Antibody variants against a Prevotella RelE/ParE family toxin

A lysine on one of the target's helices stood out at this site, with aromatic and acidic side chains of the starting antibody gathered around it. The target was a type II toxin-antitoxin system RelE/ParE family toxin from Prevotella, possibly a single domain of it, and the binder was an antibody Fv. Every structure, gain, loss and tie described here was estimated by computation, not measured.

Target sequence: MARLIEFSRRSTGQLQKILTFYDERNGSDNYSRHFLKCLLEDVHRIAQTPTASSPSTRSDVRFFYLMGFTIIFRYNSKRVIVLSIRSSARKPLKIYQIK

Starting Fv: VH: QVQLQETGGGLVQPGGSMKISCVTSGFSFSNYFVSWVRQSPGKGLEWVAEIIRLYDFVTTYYAPSVKGRFTVSRDDSQNMVYLQMNNLRAEDTGIYYCAQYTFGPDRFDYWGQGTTVTVSS VL: DIVLTQTPLTLPVSPGQRATISCRASQSLLSDGNNYLNWYQQKPGQPPKLLVHAGTRLASGVPARFSGSGSGTDFTLTIHPVEPEDFATYYCQQGGQNPLTFGGGTKLEIK

In silico complex, binder last:
Amino acid sequence: MARLIEFSRRSTGQLQKILTFYDERNGSDNYSRHFLKCLLEDVHRIAQTPTASSPSTRSDVRFFYLMGFTIIFRYNSKRVIVLSIRSSARKPLKIYQIK
Amino acid sequence: QVQLQETGGGLVQPGGSMKISCVTSGFSFSNYFVSWVRQSPGKGLEWVAEIIRLYDFVTTYYAPSVKGRFTVSRDDSQNMVYLQMNNLRAEDTGIYYCAQYTFGPDRFDYWGQGTTVTVSS
Amino acid sequence: DIVLTQTPLTLPVSPGQRATISCRASQSLLSDGNNYLNWYQQKPGQPPKLLVHAGTRLASGVPARFSGSGSGTDFTLTIHPVEPEDFATYYCQQGGQNPLTFGGGTKLEIK
């Protein structure tokens, strides 16, 4: 049984900003839609195999890269929760660190 | 298993409005991508709109032929997706399917049985 | 918009024979190493059913007599041998860009 996929309130706000940026830059929704689908594909893959990602200082928090962004998530046996979607150039969040 | 069922079709006059519904059920991914695809003898299969839900995040996409006239929305408490169709035209006549895709290239893995919308004087 | 042109419009075949259906895209559907082309079967009174995705990958539960081939702009659905339950209409569909578009269909008929 696949893990349930969830997005935190923070990550949904970040995602909206990312999609808006692509739509405004490109004058169309093709690239933003592409990013969204790649994100969902990757999160679905991670929900099946969370350890196919990079570890953080917390055993239940990991991350992966997509199109210049770092996607930070938490997981257990039943679910995956996307915590943050941020530019890979930003500092790590206070409660987890990228090793 | 994912299951989809459309309701609410019928006869409507040109310029009129109609709301059709899609009840979704199944595993967790049944609510992530729902699209409306219509079929008519003149135009064949035509993608109309989609709604994508990621927890509190919801976004929608529309075909140019319906943008500004159609609105897709959802009610998660009832597992419903809606298509509000305004300013209907004869070319909007057809069978409306709700469809869902899993991951990979945008493909439609699951389809409802369809509901017929007829726009006629 | 990406236009998909299917040929032929109608394909008469006898059971046991090979059926070959073509789909040509107005732009390449190859992106990021993937072909964004899908094939569906539709019988009267039913919704479409996915047969092939990504140009060549058989959907779960689809018999091995169905195969997809091609890349870029030219794609083929092959049925060999044709069985009586295969007489239906077949559609290609591109998923590479909005609006998502379908081919006009090919009706496979008993000869």
């Amino acid at each position: 049984m696949a893990r349930l996929i969830e997005f935190s309130r923070r990550s949904t706000g970040q995602l909206q900003k990312i999609l808006t940026f692509y739509d405004e830059r490109n004058g169309s929704d093709n690239y933003s839609r592409h990013f969204l689908k790649c994100l969902l594909e990757d999160v679905h893959r991670i929900a099946q195999t969370p350890t196919a990602s990079s570890p953080s200082t917390r055993s239940d928090v990991r991350f992966f890269y997509l199109m210049g962004f770092t996607i930070i998530f938490r997981y257990n046996s039943k679910r995956v929760i996307v915590l943050s979607i941020r530019s890979s150039a930003r500092k790590p969040l206070k409660i987890y660190q990228i090793k | 298993q994912v299951q989809l069922q459309e309701t609410g079709g019928g006869l409507v006059q040109p310029g009129g409005s109609m709301k059709i519904s899609c009840v979704t059920s199944g595993f967790s991914f049944s609510n992530y991508f729902v699209s409306w695809v219509r079929q008519s003898p003149g135009k064949g299969l035509e993608w109309v709109a989609e709604i994508i839900r990621l927890y509190d995040f919801v976004t929608t996409y529309y075909a140019p032929s319906v943008k500004g006239r159609f609105t897709v929305s959802r009610d998660d408490s009832q597992n419903m997706v809606y298509l509000q169709m305004n300013n209907l035209r004869a070319e909007d006549t057809g069978i409306y399917y709700c469809a869902q895709y899993t991951f990979g290239p945008d493909r439609f893995d699951y389809w409802g049985q369809g509901t017929t919308v007829t726009v006629s004087s | 918009d990406i236009v998909l042109t299917q040929t032929p419009l109608t394909l008469p075949v006898s059971p046991g024979q090979r059926a070959t259906i073509s789909c040509r895209a107005s732009q390449s559907l190859l992106s990021d190493g993937n072909n964004y082309l899908n094939w569906y079967q539709q019988k009267p009174g039913q919704p479409p059913k996915l047969l092939v995705h990504a140009g060549t990958r058989l959907a779960s539960g689809v018999p091995a007599r169905f195969s997809g081939s091609g890349s870029g702009t030219d794609f083929t659905l092959t049925i060999h041998p044709v069985e009586p339950e295969d007489f239906a209409t077949y559609y290609c569909q591109q998923g590479g860009q909005n609006p998502l578009t379908f081919g006009g269909g090919t009706k496979l008929e008993i000869k």

Antibody residues carry H: for the heavy chain or L: for the light, numbered sequentially along each chain. Target residues have no prefix.

The lysine, Lys37, and nearby Arg33 initially formed salt bridges with H:Glu50 and H:Asp106. CDR-H2 covered a hydrophobic patch including Phe7, Leu15, Leu36 and Leu40, while CDR-H3 reached Glu41 and His44.

The first step changed H:tyrosine 55 to lysine in CDR-H2 and L:glycine 96 to serine in CDR-L3. The tyrosine had grazed Phe7, and the glycine had no stable contact. Predicted affinity rose, and both changes were kept. H:Lys55 lay against Arg9 and L:Ser96 brushed Lys37, while L:Asn98 lost its backbone hydrogen bond to Asn30. Lysine's long, flexible chain may have fitted this edge better than a ring, though either change could have supplied the gain.

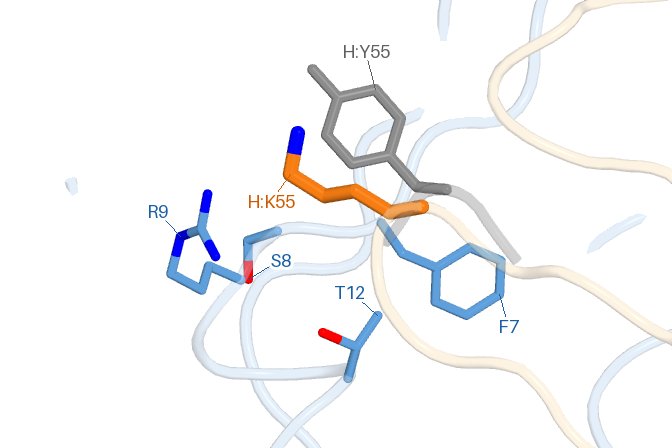
H:tyrosine 55 to lysine near Phe7, Ser8, Arg9 and Thr12, with the old side chain gray, the new one orange and target residues blue. The close-ups each come from a single predicted structure, whose polar contacts are dashed; some don't hold up in repeat predictions, and the text doesn't count them.

Next, H:phenylalanine 57 to leucine replaced a CDR-H2 ring resting on Thr12, Leu15, Gln16 and Leu19. The variant was predicted to bind better and became the best design so far. Leucine kept these contacts except Leu19, and framework H:Tyr61 gained a hydrogen bond to Ser32. A smaller hydrophobic group probably sat more comfortably against this helix.

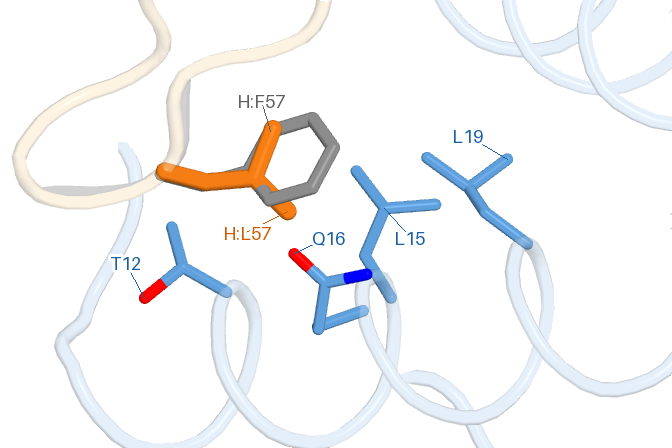
H:phenylalanine 57 to leucine beside Thr12, Leu15, Gln16 and Leu19.

The third step combined H:leucine 54 to threonine with H:leucine 57 to alanine. The former leucine had covered Phe7 and Leu40, the latter Thr12, Leu15 and Gln16. This design ranked far lower and was dropped. It could not be placed reliably on the target, plausibly because shortening both side chains removed too much hydrophobic contact.

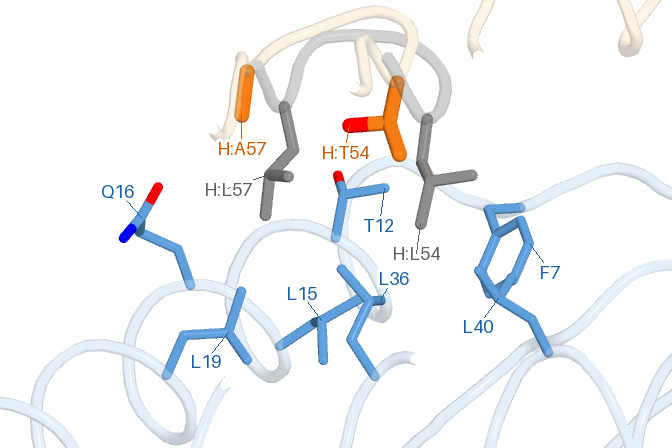
H:leucine 54 to threonine and H:leucine 57 to alanine, overlaid on the earlier pose near Phe7, Thr12, Leu15, Gln16 and Leu40.

H:leucine 54 to tyrosine, at the same contact with Phe7 and Leu40, was then paired with L:asparagine 34 to tyrosine, at a CDR-L1 position with no regular partner. Predicted affinity fell sharply, and neither was retained. The binding position was again uncertain. With the threonine result, this suggested that the patch preferred leucine's size and nonpolar character, although H:Leu54 was never changed alone.

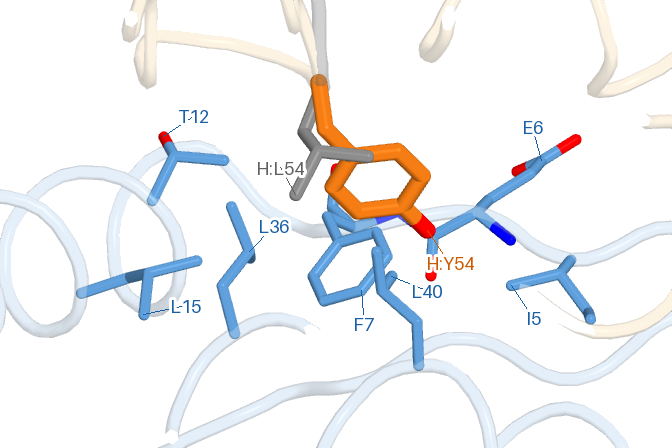
H:leucine 54 to tyrosine, superimposed on the earlier pose near Phe7, Leu36 and Leu40.

In CDR-L3, L:serine 96 to glutamine accompanied L:asparagine 98 to glutamate. The serine had lightly touched His34 and Lys37, and the asparagine had lain against Arg33 and hydrogen-bonded to it. The pair was predicted to bind much more weakly and was discarded. The antibody sat in a different orientation, with L:Gln96 grazing Arg10 and L:Glu98 against Arg9. The longer side chains may not have fitted the original site, despite glutamate's charge complementing Arg33.

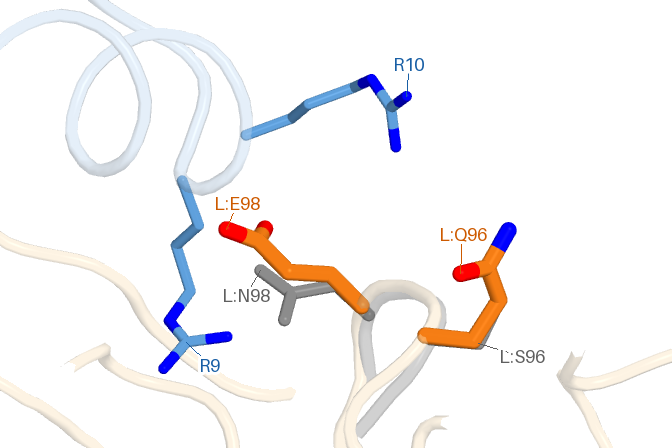
L:serine 96 to glutamine and L:asparagine 98 to glutamate near Arg9 and Arg10, with the old binder laid onto the new pose.

The sixth step changed H:phenylalanine 33 to tyrosine in CDR-H1 and L:tyrosine 36 to phenylalanine in CDR-L1. The old rings had touched Leu40 and Glu41, respectively. The ranking was essentially unchanged, so the best design so far stood. H:Tyr33 added His44, L:Phe36 moved to Cys38, and L:Ser31 hydrogen-bonded to His34, but H:Phe103 left Leu40. These gains and losses may have cancelled.

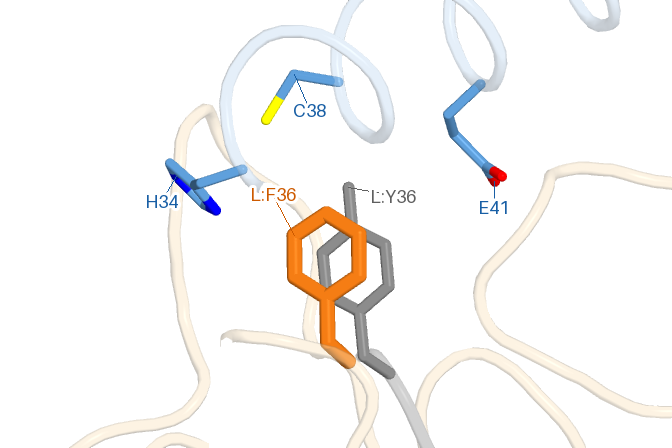
L:tyrosine 36 to phenylalanine beside His34, Cys38 and Glu41.

H:lysine 55 to alanine came next, with H:aspartate 106 to glutamate in CDR-H3. The lysine had rested on Ser8 and Arg9, while the aspartate had touched Lys37, close to the like charge of Glu41. The result was far inferior by the score and was set aside. Alanine only skimmed Phe7 and Thr12. Glutamate formed a salt bridge with Lys37 but remained near Glu41, and H:Phe103 traded Ile5 for Glu41. Lost packing and continued repulsion may have outweighed the new bridge.

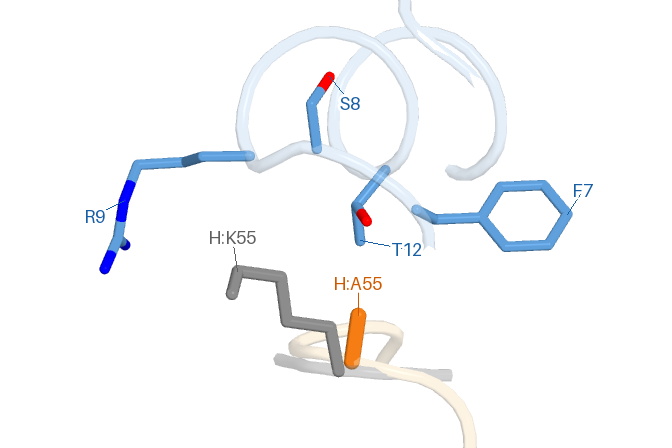
H:lysine 55 to alanine near Phe7, Ser8, Arg9 and Thr12.

The eighth step, in CDR-H2, changed H:glutamate 50 to tryptophan and H:aspartate 56 to threonine. These acids had formed salt bridges with Arg33 and Arg9, respectively. The variant was predicted to bind far worse and was rejected. In a shifted pose, tryptophan lay on Arg33 and threonine hydrogen-bonded to Thr12. H:Asp106 gained a bridge to Lys37, but framework H:Lys67 lost its bridge to Asp29. Neutral groups probably substituted poorly for acids facing arginines.

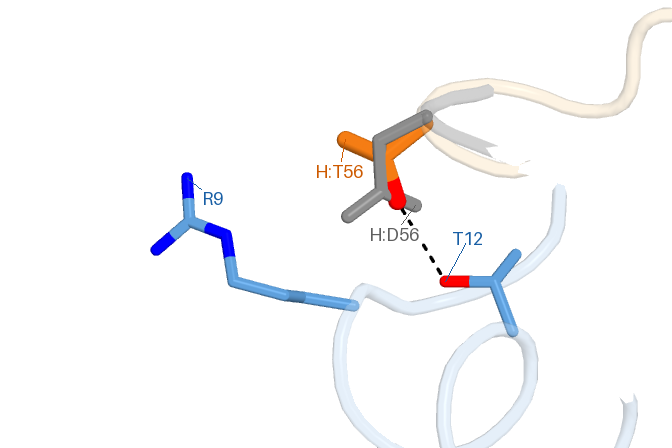
H:aspartate 56 to threonine beside Arg9 and Thr12.

H:asparagine 31 to histidine was tested alone, at a CDR-H1 residue that had hydrogen-bonded to the backbone of Ile5. Predicted affinity fell steeply, and the asparagine stayed. Histidine made only glancing contact with Ile5 and Glu6, and the contacts of H:Lys55 with Arg9, H:Lys67 with Asp29 and H:Phe103 with Ile5 disappeared. The compact amide likely anchored the antibody to this strand in a way the ring could not.

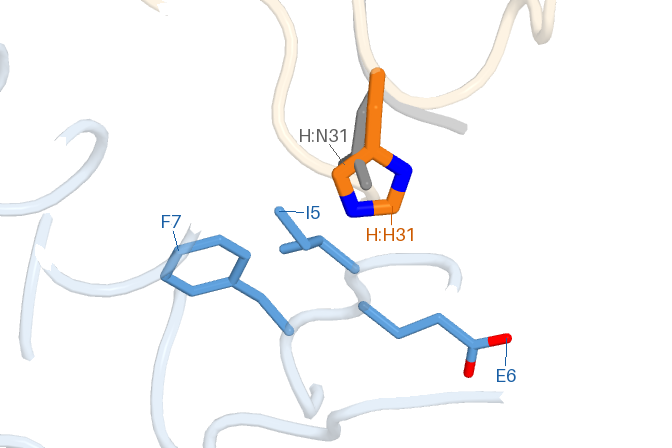
H:asparagine 31 to histidine near Ile5, Glu6 and Phe7.

The tenth step joined H:asparagine 31 to histidine with H:glutamate 50 to tryptophan, at the residues holding the Ile5 backbone and Arg33. It ranked lower and was not kept, though the drop was smaller than with histidine alone. The pose shifted, with histidine against Ile5 and tryptophan against Arg33, while H:Leu54 left Leu40. New aromatic contacts with Leu36, Glu41 and His44 may have partly offset the missing polar bonds.

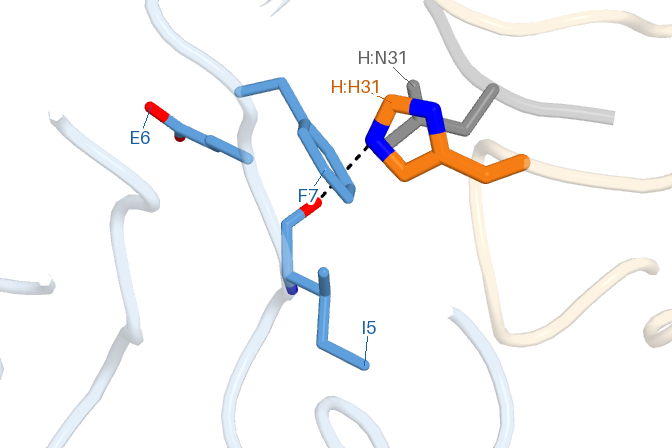
H:asparagine 31 to histidine in the paired variant, beside Ile5, Glu6 and Phe7.

Within CDR-H3, H:proline 105 to tyrosine was combined with H:aspartate 106 to arginine. The proline's backbone had hydrogen-bonded to Arg33, and the aspartate had sat against Lys37 near Glu41. Binding was predicted to be much weaker, and both were dropped. No dependable pose emerged. Replacing proline may have loosened the loop, and arginine would have brought positive charge toward Lys37.

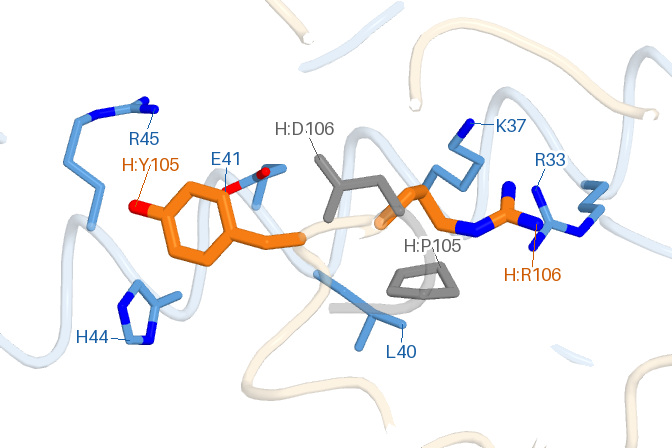
H:proline 105 to tyrosine and H:aspartate 106 to arginine, overlaid on the earlier pose near Arg33, Lys37 and Glu41.

The twelfth step tried H:aspartate 106 to glutamate with L:asparagine 98 to arginine. The original residues had contacted Lys37 and Arg33, respectively. This variant ranked far lower and was abandoned, and its placement was too uncertain for contacts to be read. Arginine might have repelled Arg33, but every replacement tried at these positions was also longer, so size offered a shared explanation.

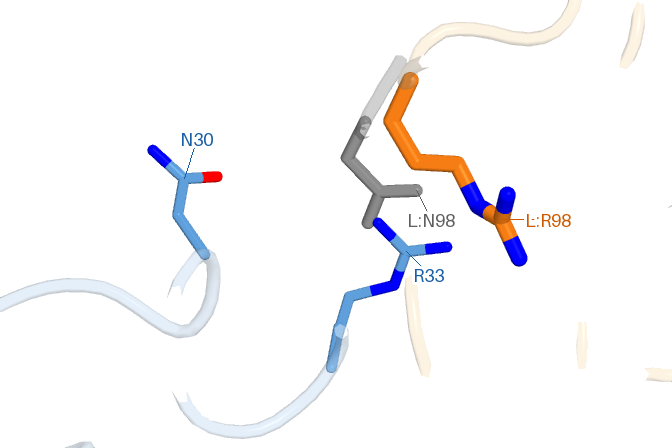
L:asparagine 98 to arginine near Asn30 and Arg33.

On the light chain, L:tyrosine 36 to tryptophan was paired with L:glutamine 97 to phenylalanine. The tyrosine had rested on Glu41, and the CDR-L3 glutamine had no lasting contact. The design was predicted to bind more tightly and became the best design so far. Tryptophan kept Glu41, while phenylalanine found no steady partner. Lys37 regained salt bridges with H:Glu50 and H:Asp106 and a hydrogen bond with H:Tyr101, all present at the start but since lost. The larger rings may have steadied the loops around this lysine.

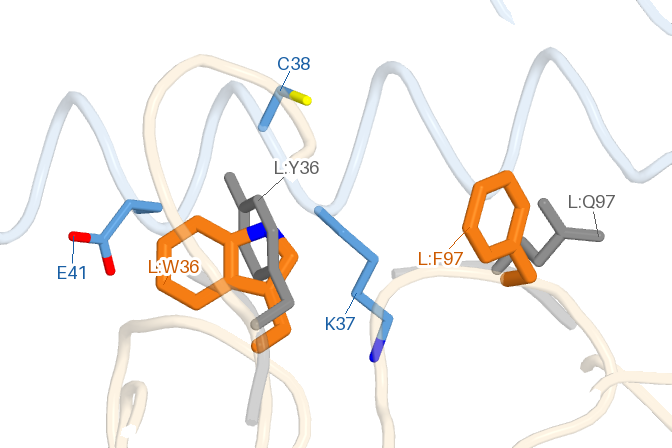
L:tyrosine 36 to tryptophan and L:glutamine 97 to phenylalanine, with Lys37, Cys38 and Glu41.

Back in CDR-H2, H:aspartate 56 to tyrosine came with H:valine 58 to leucine. The aspartate had formed a salt bridge with Arg9 and a hydrogen bond with Thr12, while the valine had no consistent contact. The variant was far inferior by the score and was discarded. In a different pose, tyrosine lay on Leu36 and Leu40 and hydrogen-bonded to the Lys37 backbone, and leucine remained unengaged. As with threonine, losing the charge opposite Arg9 was a likely cause.

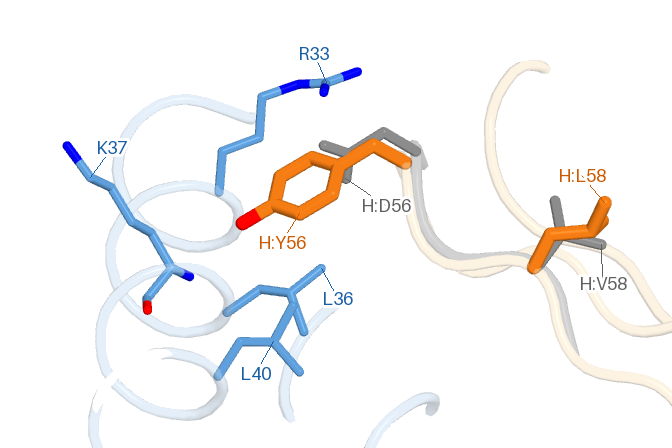
H:aspartate 56 to tyrosine and H:valine 58 to leucine near Arg33, Leu36, Lys37 and Leu40, with the old binder laid onto the new pose.

The fifteenth step changed H:phenylalanine 33 to tyrosine, at the contact with Leu40, and H:phenylalanine 108 to lysine, at a CDR-H3 position with no stable target contact. Predicted affinity rose, and both were kept. H:Tyr33 again added His44, while the lysine stayed unengaged. H:Phe103 moved from Ile5 and Phe7 to Lys37 and Glu41, the H:Gly104 backbone hydrogen-bonded to Glu41, and H:Asp106 stopped packing against Lys37. The lysine may have helped reposition CDR-H3, but neither change was tested alone.

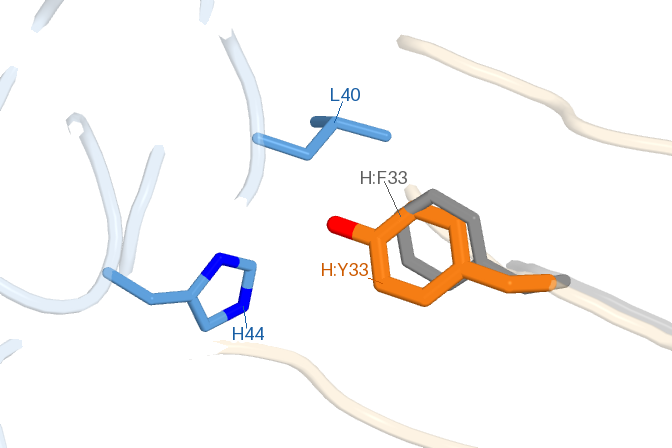
H:phenylalanine 33 to tyrosine beside Leu40 and His44.

That design was the best overall, ranking far above the start with a confidently predicted interface. It carried H:Tyr33, H:Lys55, H:Leu57, H:Lys108, L:Trp36, L:Ser96 and L:Phe97. In its complex, both L:Trp36 and L:Phe97 lay against His34, and H:Asp106 hydrogen-bonded to Gln48.

Final Fv: VH: QVQLQETGGGLVQPGGSMKISCVTSGFSFSNYYVSWVRQSPGKGLEWVAEIIRLKDLVTTYYAPSVKGRFTVSRDDSQNMVYLQMNNLRAEDTGIYYCAQYTFGPDRKDYWGQGTTVTVSS VL: DIVLTQTPLTLPVSPGQRATISCRASQSLLSDGNNWLNWYQQKPGQPPKLLVHAGTRLASGVPARFSGSGSGTDFTLTIHPVEPEDFATYYCQQGSFNPLTFGGGTKLEIK

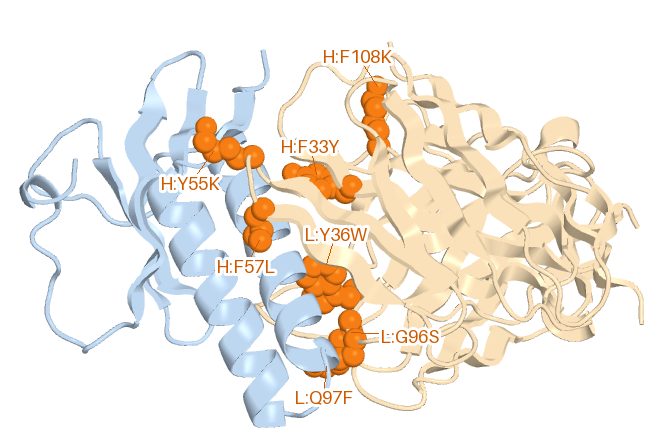
The whole final complex, with the target pale blue, the binder pale orange and side chains that differ from the start as orange spheres.

For this target, the predictions favored acids facing the basic residues, with H:Glu50 at Arg33 and Lys37 and H:Asp56 at Arg9. They favored medium-sized hydrophobic side chains in CDR-H2, with H:Leu54 on Phe7 and Leu40 and H:Leu57 on Thr12, Leu15 and Gln16. Aromatic rings at H:Tyr33, H:Phe103 and L:Trp36 covered the helix from His34 to His44. Short polar residues suited the remaining anchors: H:Asn31 at the Ile5 backbone, L:Asn98 at Arg33 and H:Asp106 in CDR-H3. The predictions disfavored enlarging those short residues, neutralizing the CDR-H2 acids, trimming that loop's packing side chains or replacing H:Leu54 with a ring. The evidence was most direct for H:Asn31 and H:Leu57, the only positions tested alone.